# Reading an antibody interface on a BamE domain

The surface our antibody covers is a face of β-strands, where hydrophobic side chains lie among serines, bordered by loops bearing glutamine and glutamate. It belongs to an outer membrane protein assembly factor BamE domain-containing protein from Planctomycetota.

Target: MSQIKNLLLLCCLLLFTGCGNPITKDNYSEIKTGMTIDEVESILGTGTEQASSDASFGGISIDMKSMVWQDEEKIISITFSHDKVQSKSQIGL

Starting antibody Fv: VH: QVQLVQSGAEVKKPGASVKVSCKASGYTSEYAFIHWVRQAPGQGLEWMGRIILNNGYTKYAPRLQDRVTMTRDTSTSTVYMELSSLRSEDTAVYYCARLSIIQPWGMDVWGQGTTVTVSS VL: DVVMTQSPLSLPVTLGQPASISCKSSQSLVDDDGNLYLNWFQQRPGQSPRRLIYKASNRDSGVPDRFSGSGSGTDFTLKISRVEAEDVGVYYCMQFETTPITFGQGTRLEIK

Predicted structure:
Amino acid sequence: MSQIKNLLLLCCLLLFTGCGNPITKDNYSEIKTGMTIDEVESILGTGTEQASSDASFGGISIDMKSMVWQDEEKIISITFSHDKVQSKSQIGL
Amino acid sequence: QVQLVQSGAEVKKPGASVKVSCKASGYTSEYAFIHWVRQAPGQGLEWMGRIILNNGYTKYAPRLQDRVTMTRDTSTSTVYMELSSLRSEDTAVYYCARLSIIQPWGMDVWGQGTTVTVSS
Amino acid sequence: DVVMTQSPLSLPVTLGQPASISCKSSQSLVDDDGNLYLNWFQQRPGQSPRRLIYKASNRDSGVPDRFSGSGSGTDFTLKISRVEAEDVGVYYCMQFETTPITFGQGTRLEIK
């Protein structure tokens, strides 16, 4: 009983710690416009916020945020508007 | 605004090496890709490879991978392209170009170019 | 390697007339989300290349609206609705869907 629970817990920890690399074409394909940051991070893991602008020259961009997920040469970049996926892009997948 | 400033013109003999620098000024993400593209006189554009600023990972064009090396210095936002065993057909203008990861839709900022002349 | 084929390679145009440049890729440049990995560049005499069009149809900042891009999959077109003197130069298409990144041969636009 306890050994089975410990093995199951270890498998869950490995999944959350990236035993399988979450930066993949399949996971990228699951990201849809309108997803929240939390939903995206449940798929890709914790991302890194890029410097963002709450305003732009000649325009108003109040709640724009850009986040990056990187594994070596594979990079996913997602722009969020009001905490929801507005656009996604990838290099190297 | 982001600018890419390259080192000055070089004249080399066959068999030598050349190292061209490309410094990013202005705001540039540490995750940016710096590409190198060359153009022989009167010819089109040839992609040579790229390097990722923050981790130094490189990808080279297969035709050049035996002779090209790209490196970076993150403290100065500078990348270097070194081409060894130079031949006369390596005479070209060498450009660096940025690929932003926020808007990764092709090389949006280009350096001024560095003329490398290989003459025997 | 993905082969990018431009036509024509030489394009003499009368001022004020339209111009059209074709670019064909040896494989599809569209991803699963419908993004087109095709850019157009302009290189004026003595200058570095300048991005004109990204994702096949989006004009870059500062590009006049007389330039337009279109196409899908493997067939792409750059159009200039009314050619002006400052449009002289060489135009390149570029694919960046896969490495090595490859360019078309270039189309030299000249005023006749």

Every structure and outcome here is a prediction model's view of the interface, with nothing measured in a lab. H: and L: mark the antibody's heavy and light chains, numbered sequentially along each; unprefixed residues are the target's.

At the outset, CDR-H3 lies over Ile75 and Ile91, CDR-H1 reaches Gln50 and Val68, and CDR-H2 meets Gln70, Glu72 and Glu73. Each step mutates the template, our best design so far.

## Step 1: H:Ser29Arg/H:Tyr57Ser/H:Ile101Leu

What do these mutations do to target engagement?

Result: Probably much weaker engagement.

In the template, H:Ser29 hydrogen-bonds to Gln50, H:Tyr57 to Glu72, and H:Ile101 rests against Ile75 and Ile91. The variant cannot be placed reliably, so we cannot assign blame.

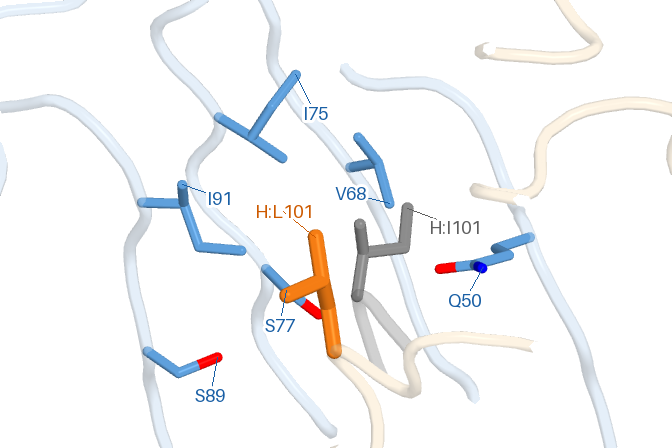
H:Ile101Leu near Ile75, Ser77 and Ile91, with the old side chain gray, the new one orange and target residues blue. Each close-up shows one of several predicted models, with close polar atoms joined by dashes; the text goes by what most predictions agree on, which may be fewer bonds.

## Step 2: H:Ser29Leu/H:Phe33Arg/H:Tyr57Leu

Should this trio go into affinity maturation?

Result: No; it is predicted to undermine binding.

No dependable pose emerges. Leucine side chains cannot supply the hydrogen bonds to Gln50 and Glu72, and arginine brings charge where H:Phe33 covers hydrophobic Ile75 and Ile91. Any of these could matter.

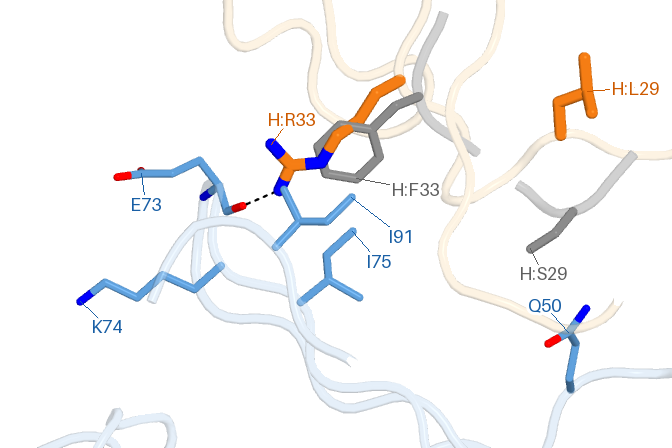
H:Phe33Arg and H:Ser29Leu with Gln50, Ile75 and Ile91.

## Step 3: H:Ile101Val

Is this variant going to bind worse?

Result: No, better, by prediction. It becomes the template.

Valine, one carbon smaller, still meets Ile75 and Ile91, though the backbone hydrogen bond to Ser77 disappears. In CDR-L1, a salt bridge from L:Asp32 to Lys25 replaces one from L:Asp33 to Lys88. Perhaps the smaller side chain lets the antibody settle more comfortably.

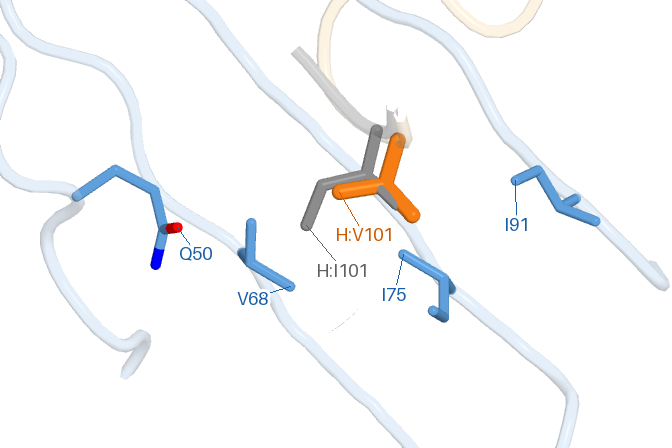
H:Ile101Val with Val68, Ile75 and Ile91.

## Step 4: H:Phe33Asn/H:Tyr57Trp/L:Asp32Ile

Do we expect affinity to increase?

Result: No; a large decrease is expected.

Polar asparagine replaces the ring over Ile75 and Ile91, tryptophan adds bulk beside Glu72 and Glu73, and isoleucine cannot form the Lys25 salt bridge. Without a trustworthy pose, all remain suspects.

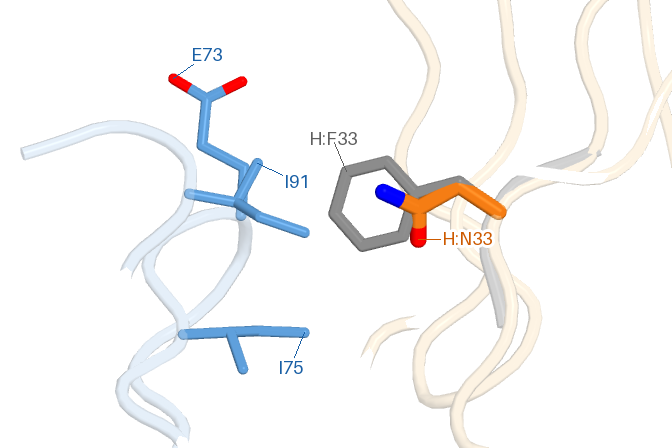
H:Phe33Asn laid onto the template's pose, with Glu73, Ile75 and Ile91.

## Step 5: H:Leu99Asn

Your verdict: tighter, looser or the same?

Result: Much looser, as modelled.

H:Leu99 in CDR-H3 presses against Ile91, which asparagine only grazes. H:Val101 also loses Ile91, and the Lys25 salt bridge goes. Leucine and asparagine are similar in size, so this lone mutation suggests that hydrophobic character matters here.

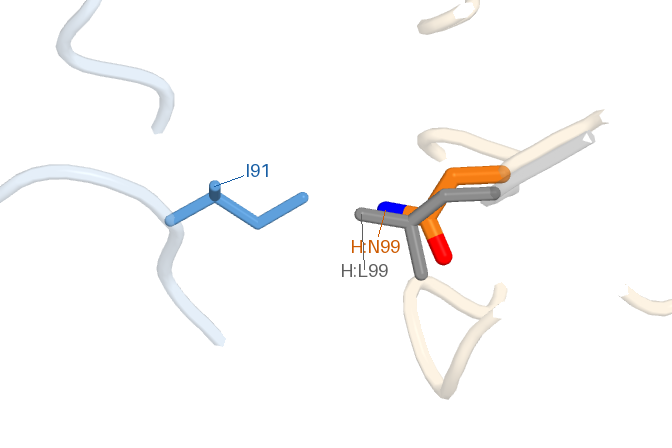
H:Leu99Asn beside Ile91.

## Step 6: H:Asn54Glu

Does this mutation tend to improve binding or spoil it?

Result: It is predicted to spoil it badly.

H:Asn54 in CDR-H2 hydrogen-bonds to Gln70; with glutamate, the antibody's placement becomes uncertain. Glutamate is longer, lacks the amide's donor and brings negative charge toward an acidic loop, all plausible liabilities.

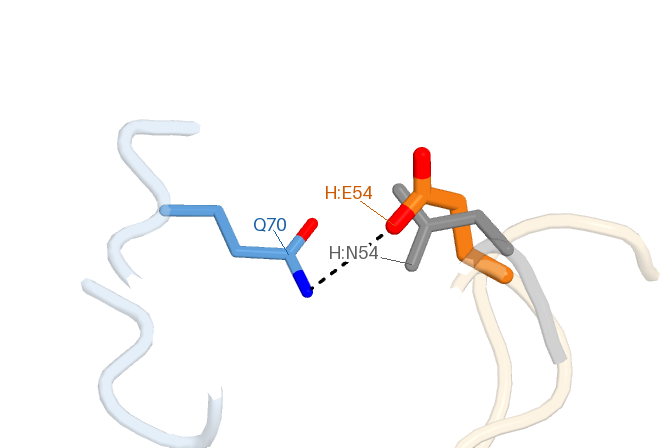
H:Asn54Glu beside Gln70.

## Step 7: H:Tyr57Val/H:Leu99Glu/H:Val101Ile

What happens to engagement here?

Result: It probably becomes far weaker.

The ring against Glu72 and Glu73 goes, a charge replaces the leucine on Ile91, and step 3 is reversed. No reliable structure results, though steps 3 and 5 cast suspicion on both CDR-H3 mutations.

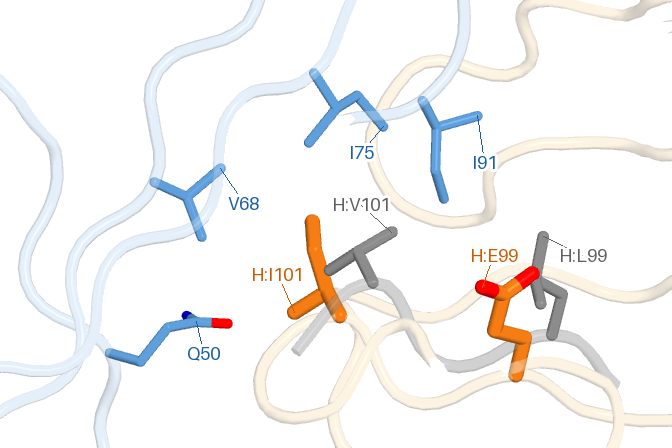
H:Val101Ile and H:Leu99Glu with Ile75 and Ile91.

## Step 8: H:Tyr31Leu/H:Phe33Met/H:Ile52Arg

Would you take these into affinity maturation?

Result: No; predicted binding falls steeply.

In the template, H:Tyr31 spans Gln50, Val68, Gln70 and Ile75, H:Phe33 covers Ile75 and Ile91, and H:Ile52 touches Glu73. Arginine near a glutamate sounds attractive, but the model finds no convincing complex to support that pairing.

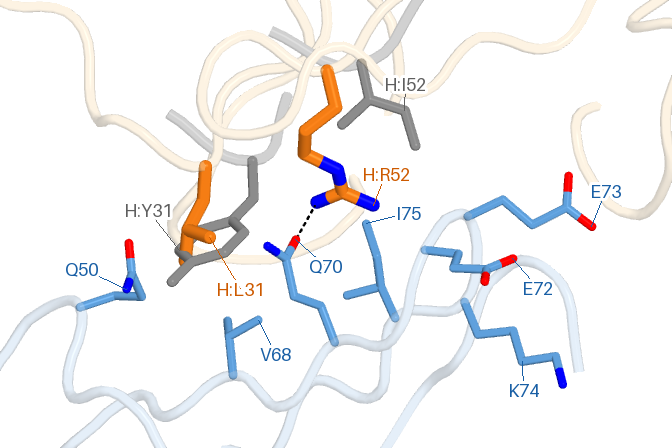
H:Tyr31Leu and H:Ile52Arg with Gln50, Val68, Gln70 and Glu73.

## Step 9: H:Tyr31Ser/H:Arg50Lys/H:Tyr57Phe

Will this variant bind worse?

Result: Yes, far worse, by prediction.

Serine gives up the broad ring of H:Tyr31. The other mutations are conservative, yet they alter H:Arg50, which salt-bridges Glu73, and the ring against Glu72 and Glu73. The pose is unresolved, and so is each mutation's share.

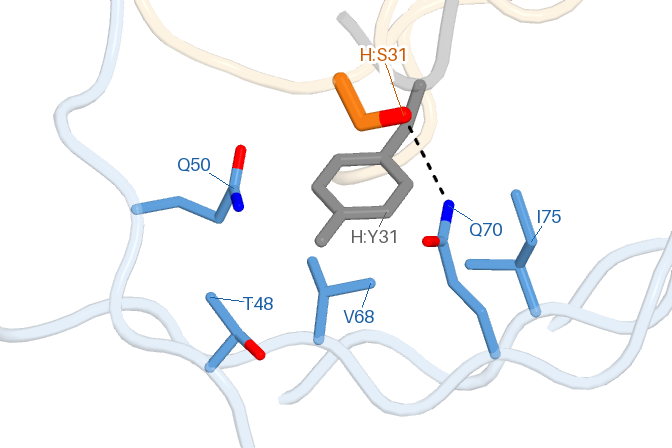
H:Tyr31Ser with Gln50, Val68, Gln70 and Ile75.

## Step 10: H:Phe33Leu/H:Ile102Phe/L:Phe96His

Is higher affinity expected from this combination?

Result: Yes, an increase is expected. All three mutations enter the template.

Where H:Ile102 merely skims the surface, phenylalanine lies against Gln50, Ser66, Met67, Val68 and Ser77. H:Leu33 keeps Ile91 but releases Ile75, which H:Ile52 picks up, and the H:Val101 backbone gains a hydrogen bond to Ser89. Neither L:Phe96 nor L:His96 in CDR-L3 makes lasting contact. A broad ring covering the strands is the tempting explanation, but no variant isolates it.

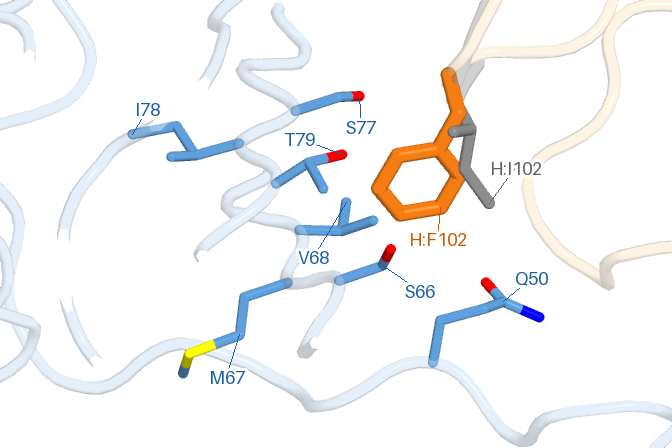
H:Ile102Phe with Gln50, Ser66, Met67, Val68 and Ser77.

## Step 11: H:Ser29Ala/H:Asn54Val/H:Tyr57Val

Tighter, looser or unchanged?

Result: Looser, as computed.

Alanine drops the hydrogen bond to Gln50, and H:Val54 only brushes Gln70, which H:Tyr31 also loses. H:Val57 keeps Glu72 but not Glu73. Together, these nonpolar replacements seem poorly matched to the polar rim.

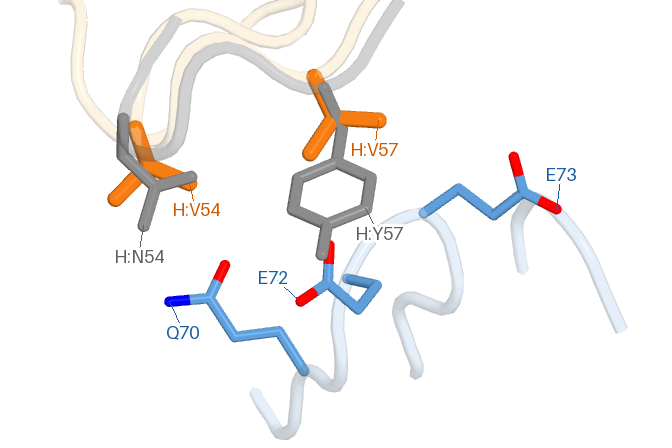
H:Tyr57Val and H:Asn54Val with Gln70, Glu72 and Glu73.

## Step 12: H:Ser100Asp/H:Gln103Arg/L:Tyr37Ala

Would you say this set improves binding or spoils it?

Result: It is predicted to improve it, and all three join the template.

Neither CDR-H3 position holds the target steadily, before or after, and alanine removes a glancing contact between L:Tyr37 and Gln90. The gains lie elsewhere: L:Asp32 nestles against Lys25, while L:Asp33 touches and hydrogen-bonds to Tyr28. CDR-L1 may sit better against these helical residues, but the mutated residues' own contacts do not explain why.

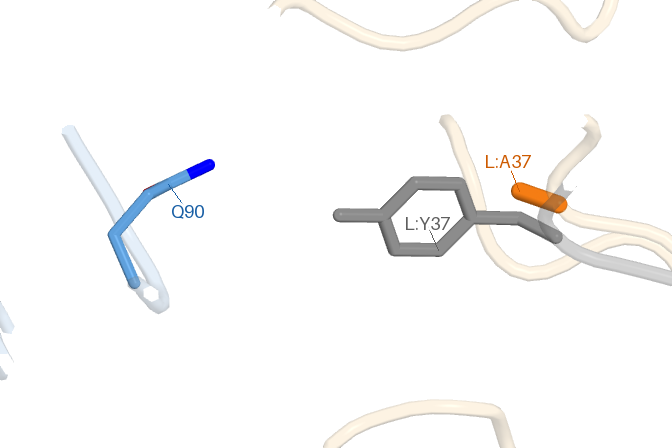
L:Tyr37Ala beside Gln90.

## Step 13: H:Glu30Ile

What consequence do you predict for engagement?

Result: Probably little change. The template stays as it is.

H:Glu30 in CDR-H1 hardly reaches Gln50, and isoleucine makes no persistent contact. There seems to be little at stake at this edge.

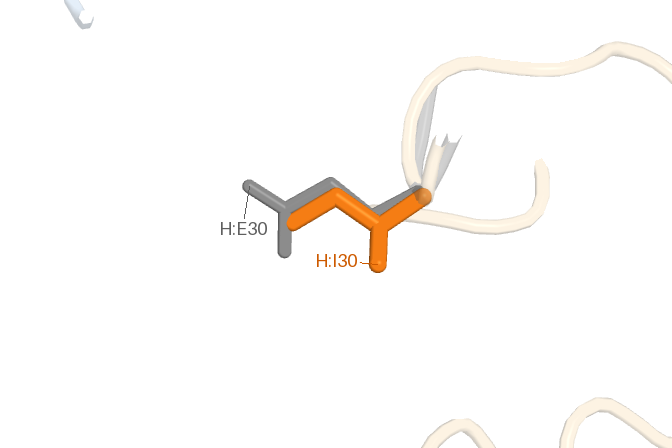
Close-up of H:Glu30Ile.

## Step 14: H:Asn54Leu/H:Leu99Asp/H:Phe102Tyr

Does this set belong in affinity maturation?

Result: No; modelled binding suffers greatly.

H:Tyr102 loses Met67 but adds hydrogen bonds to Gln50 and, through its backbone, Ser89. H:Leu54 leans on Gln70 while H:Asn55 takes over the hydrogen bond. Meanwhile H:Asp99 loses Ile91, H:Ser29 loses Gln50, H:Tyr31 loses Gln70 and H:Ile52 loses Glu73. The new hydrogen bonds apparently cannot compensate, and step 5 makes the aspartate a likely contributor.

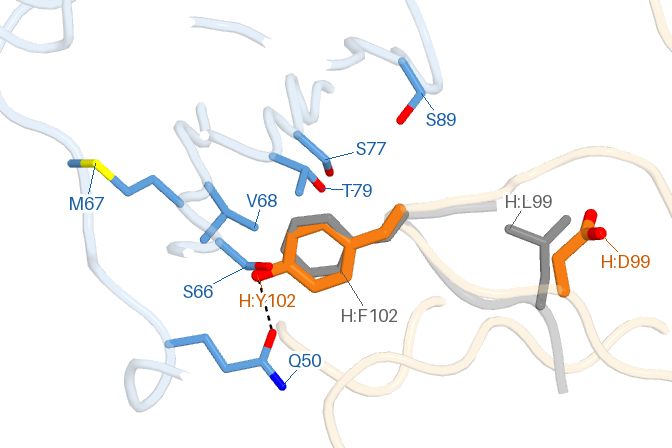
H:Phe102Tyr and H:Leu99Asp with Gln50, Val68, Ser77 and Ser89.

## Step 15: H:Val101Met

Is the methionine variant going to bind worse?

Result: Yes, worse, according to the model.

Backbone hydrogen bonds to Ser77 and Ser89, both present in this template, survive, as does contact with Ile75. But methionine misses Ile91, and H:Tyr31 loses Gln70. Taken with step 3, this suggests a space suited to a compact side chain.

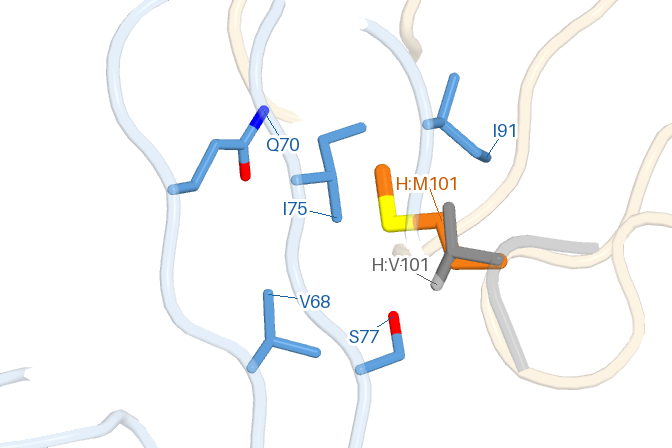
H:Val101Met with Ile75, Ser77 and Ile91.

## Step 16: H:Tyr27Lys/H:Tyr31Leu/H:Tyr57His

Should we expect affinity to rise?

Result: No; a large drop is expected.

The antibody shifts on the target. H:Leu31 keeps Gln50 and Val68 but loses Gln70, H:His57 meets Glu73 instead of Glu72, and H:Ser29 loses its bond to Gln50. Neither H:Tyr27 nor H:Lys27 engages steadily. The tyrosines H:Tyr31 and H:Tyr57 may help set the pose.

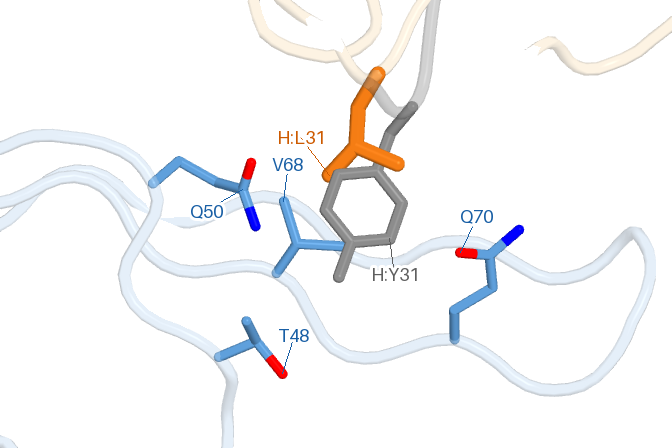
H:Tyr31Leu with Gln50, Val68 and Gln70.

## The resulting design

The best design is the template from step 12, predicted to bind far better than the start. It carries H:Phe33Leu/H:Ser100Asp/H:Ile101Val/H:Ile102Phe/H:Gln103Arg and L:Tyr37Ala/L:Phe96His.

Final sequence: VH: QVQLVQSGAEVKKPGASVKVSCKASGYTSEYALIHWVRQAPGQGLEWMGRIILNNGYTKYAPRLQDRVTMTRDTSTSTVYMELSSLRSEDTAVYYCARLDVFRPWGMDVWGQGTTVTVSS VL: DVVMTQSPLSLPVTLGQPASISCKSSQSLVDDDGNLALNWFQQRPGQSPRRLIYKASNRDSGVPDRFSGSGSGTDFTLKISRVEAEDVGVYYCMQHETTPITFGQGTRLEIK

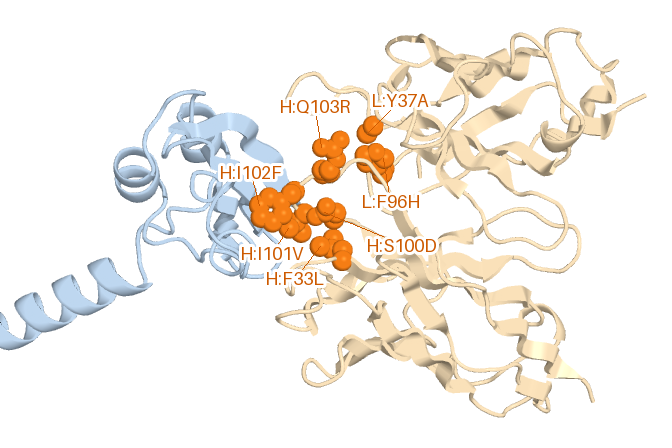
The final complex, target pale blue and antibody pale orange, with side chains that differ from the start as orange spheres.

## What does this target want?

The predictions favor hydrophobic cover for Ile75 and Ile91. Single mutations support H:Leu99 and compact H:Val101, with H:Leu33, H:Ile52 and H:Pro104 completing the patch. Aromatic H:Phe102 extends across the strands, though its support comes from a combination.

Around the rim, they favor polar partners: the H:Asn54 amide for Gln70, H:Ser29 for Gln50, H:Asn55 for the Glu72 backbone, and L:Asp32 and L:Asp33 for Lys25 and Tyr28. The rings of H:Tyr31 and H:Tyr57 look worth keeping, since every variant replacing either fares worse, although neither is tested alone.

To preserve predicted binding, avoid polar or charged replacements for H:Leu99, longer side chains at H:Val101, glutamate at H:Asn54, and stripping several rim hydrogen bonds at once.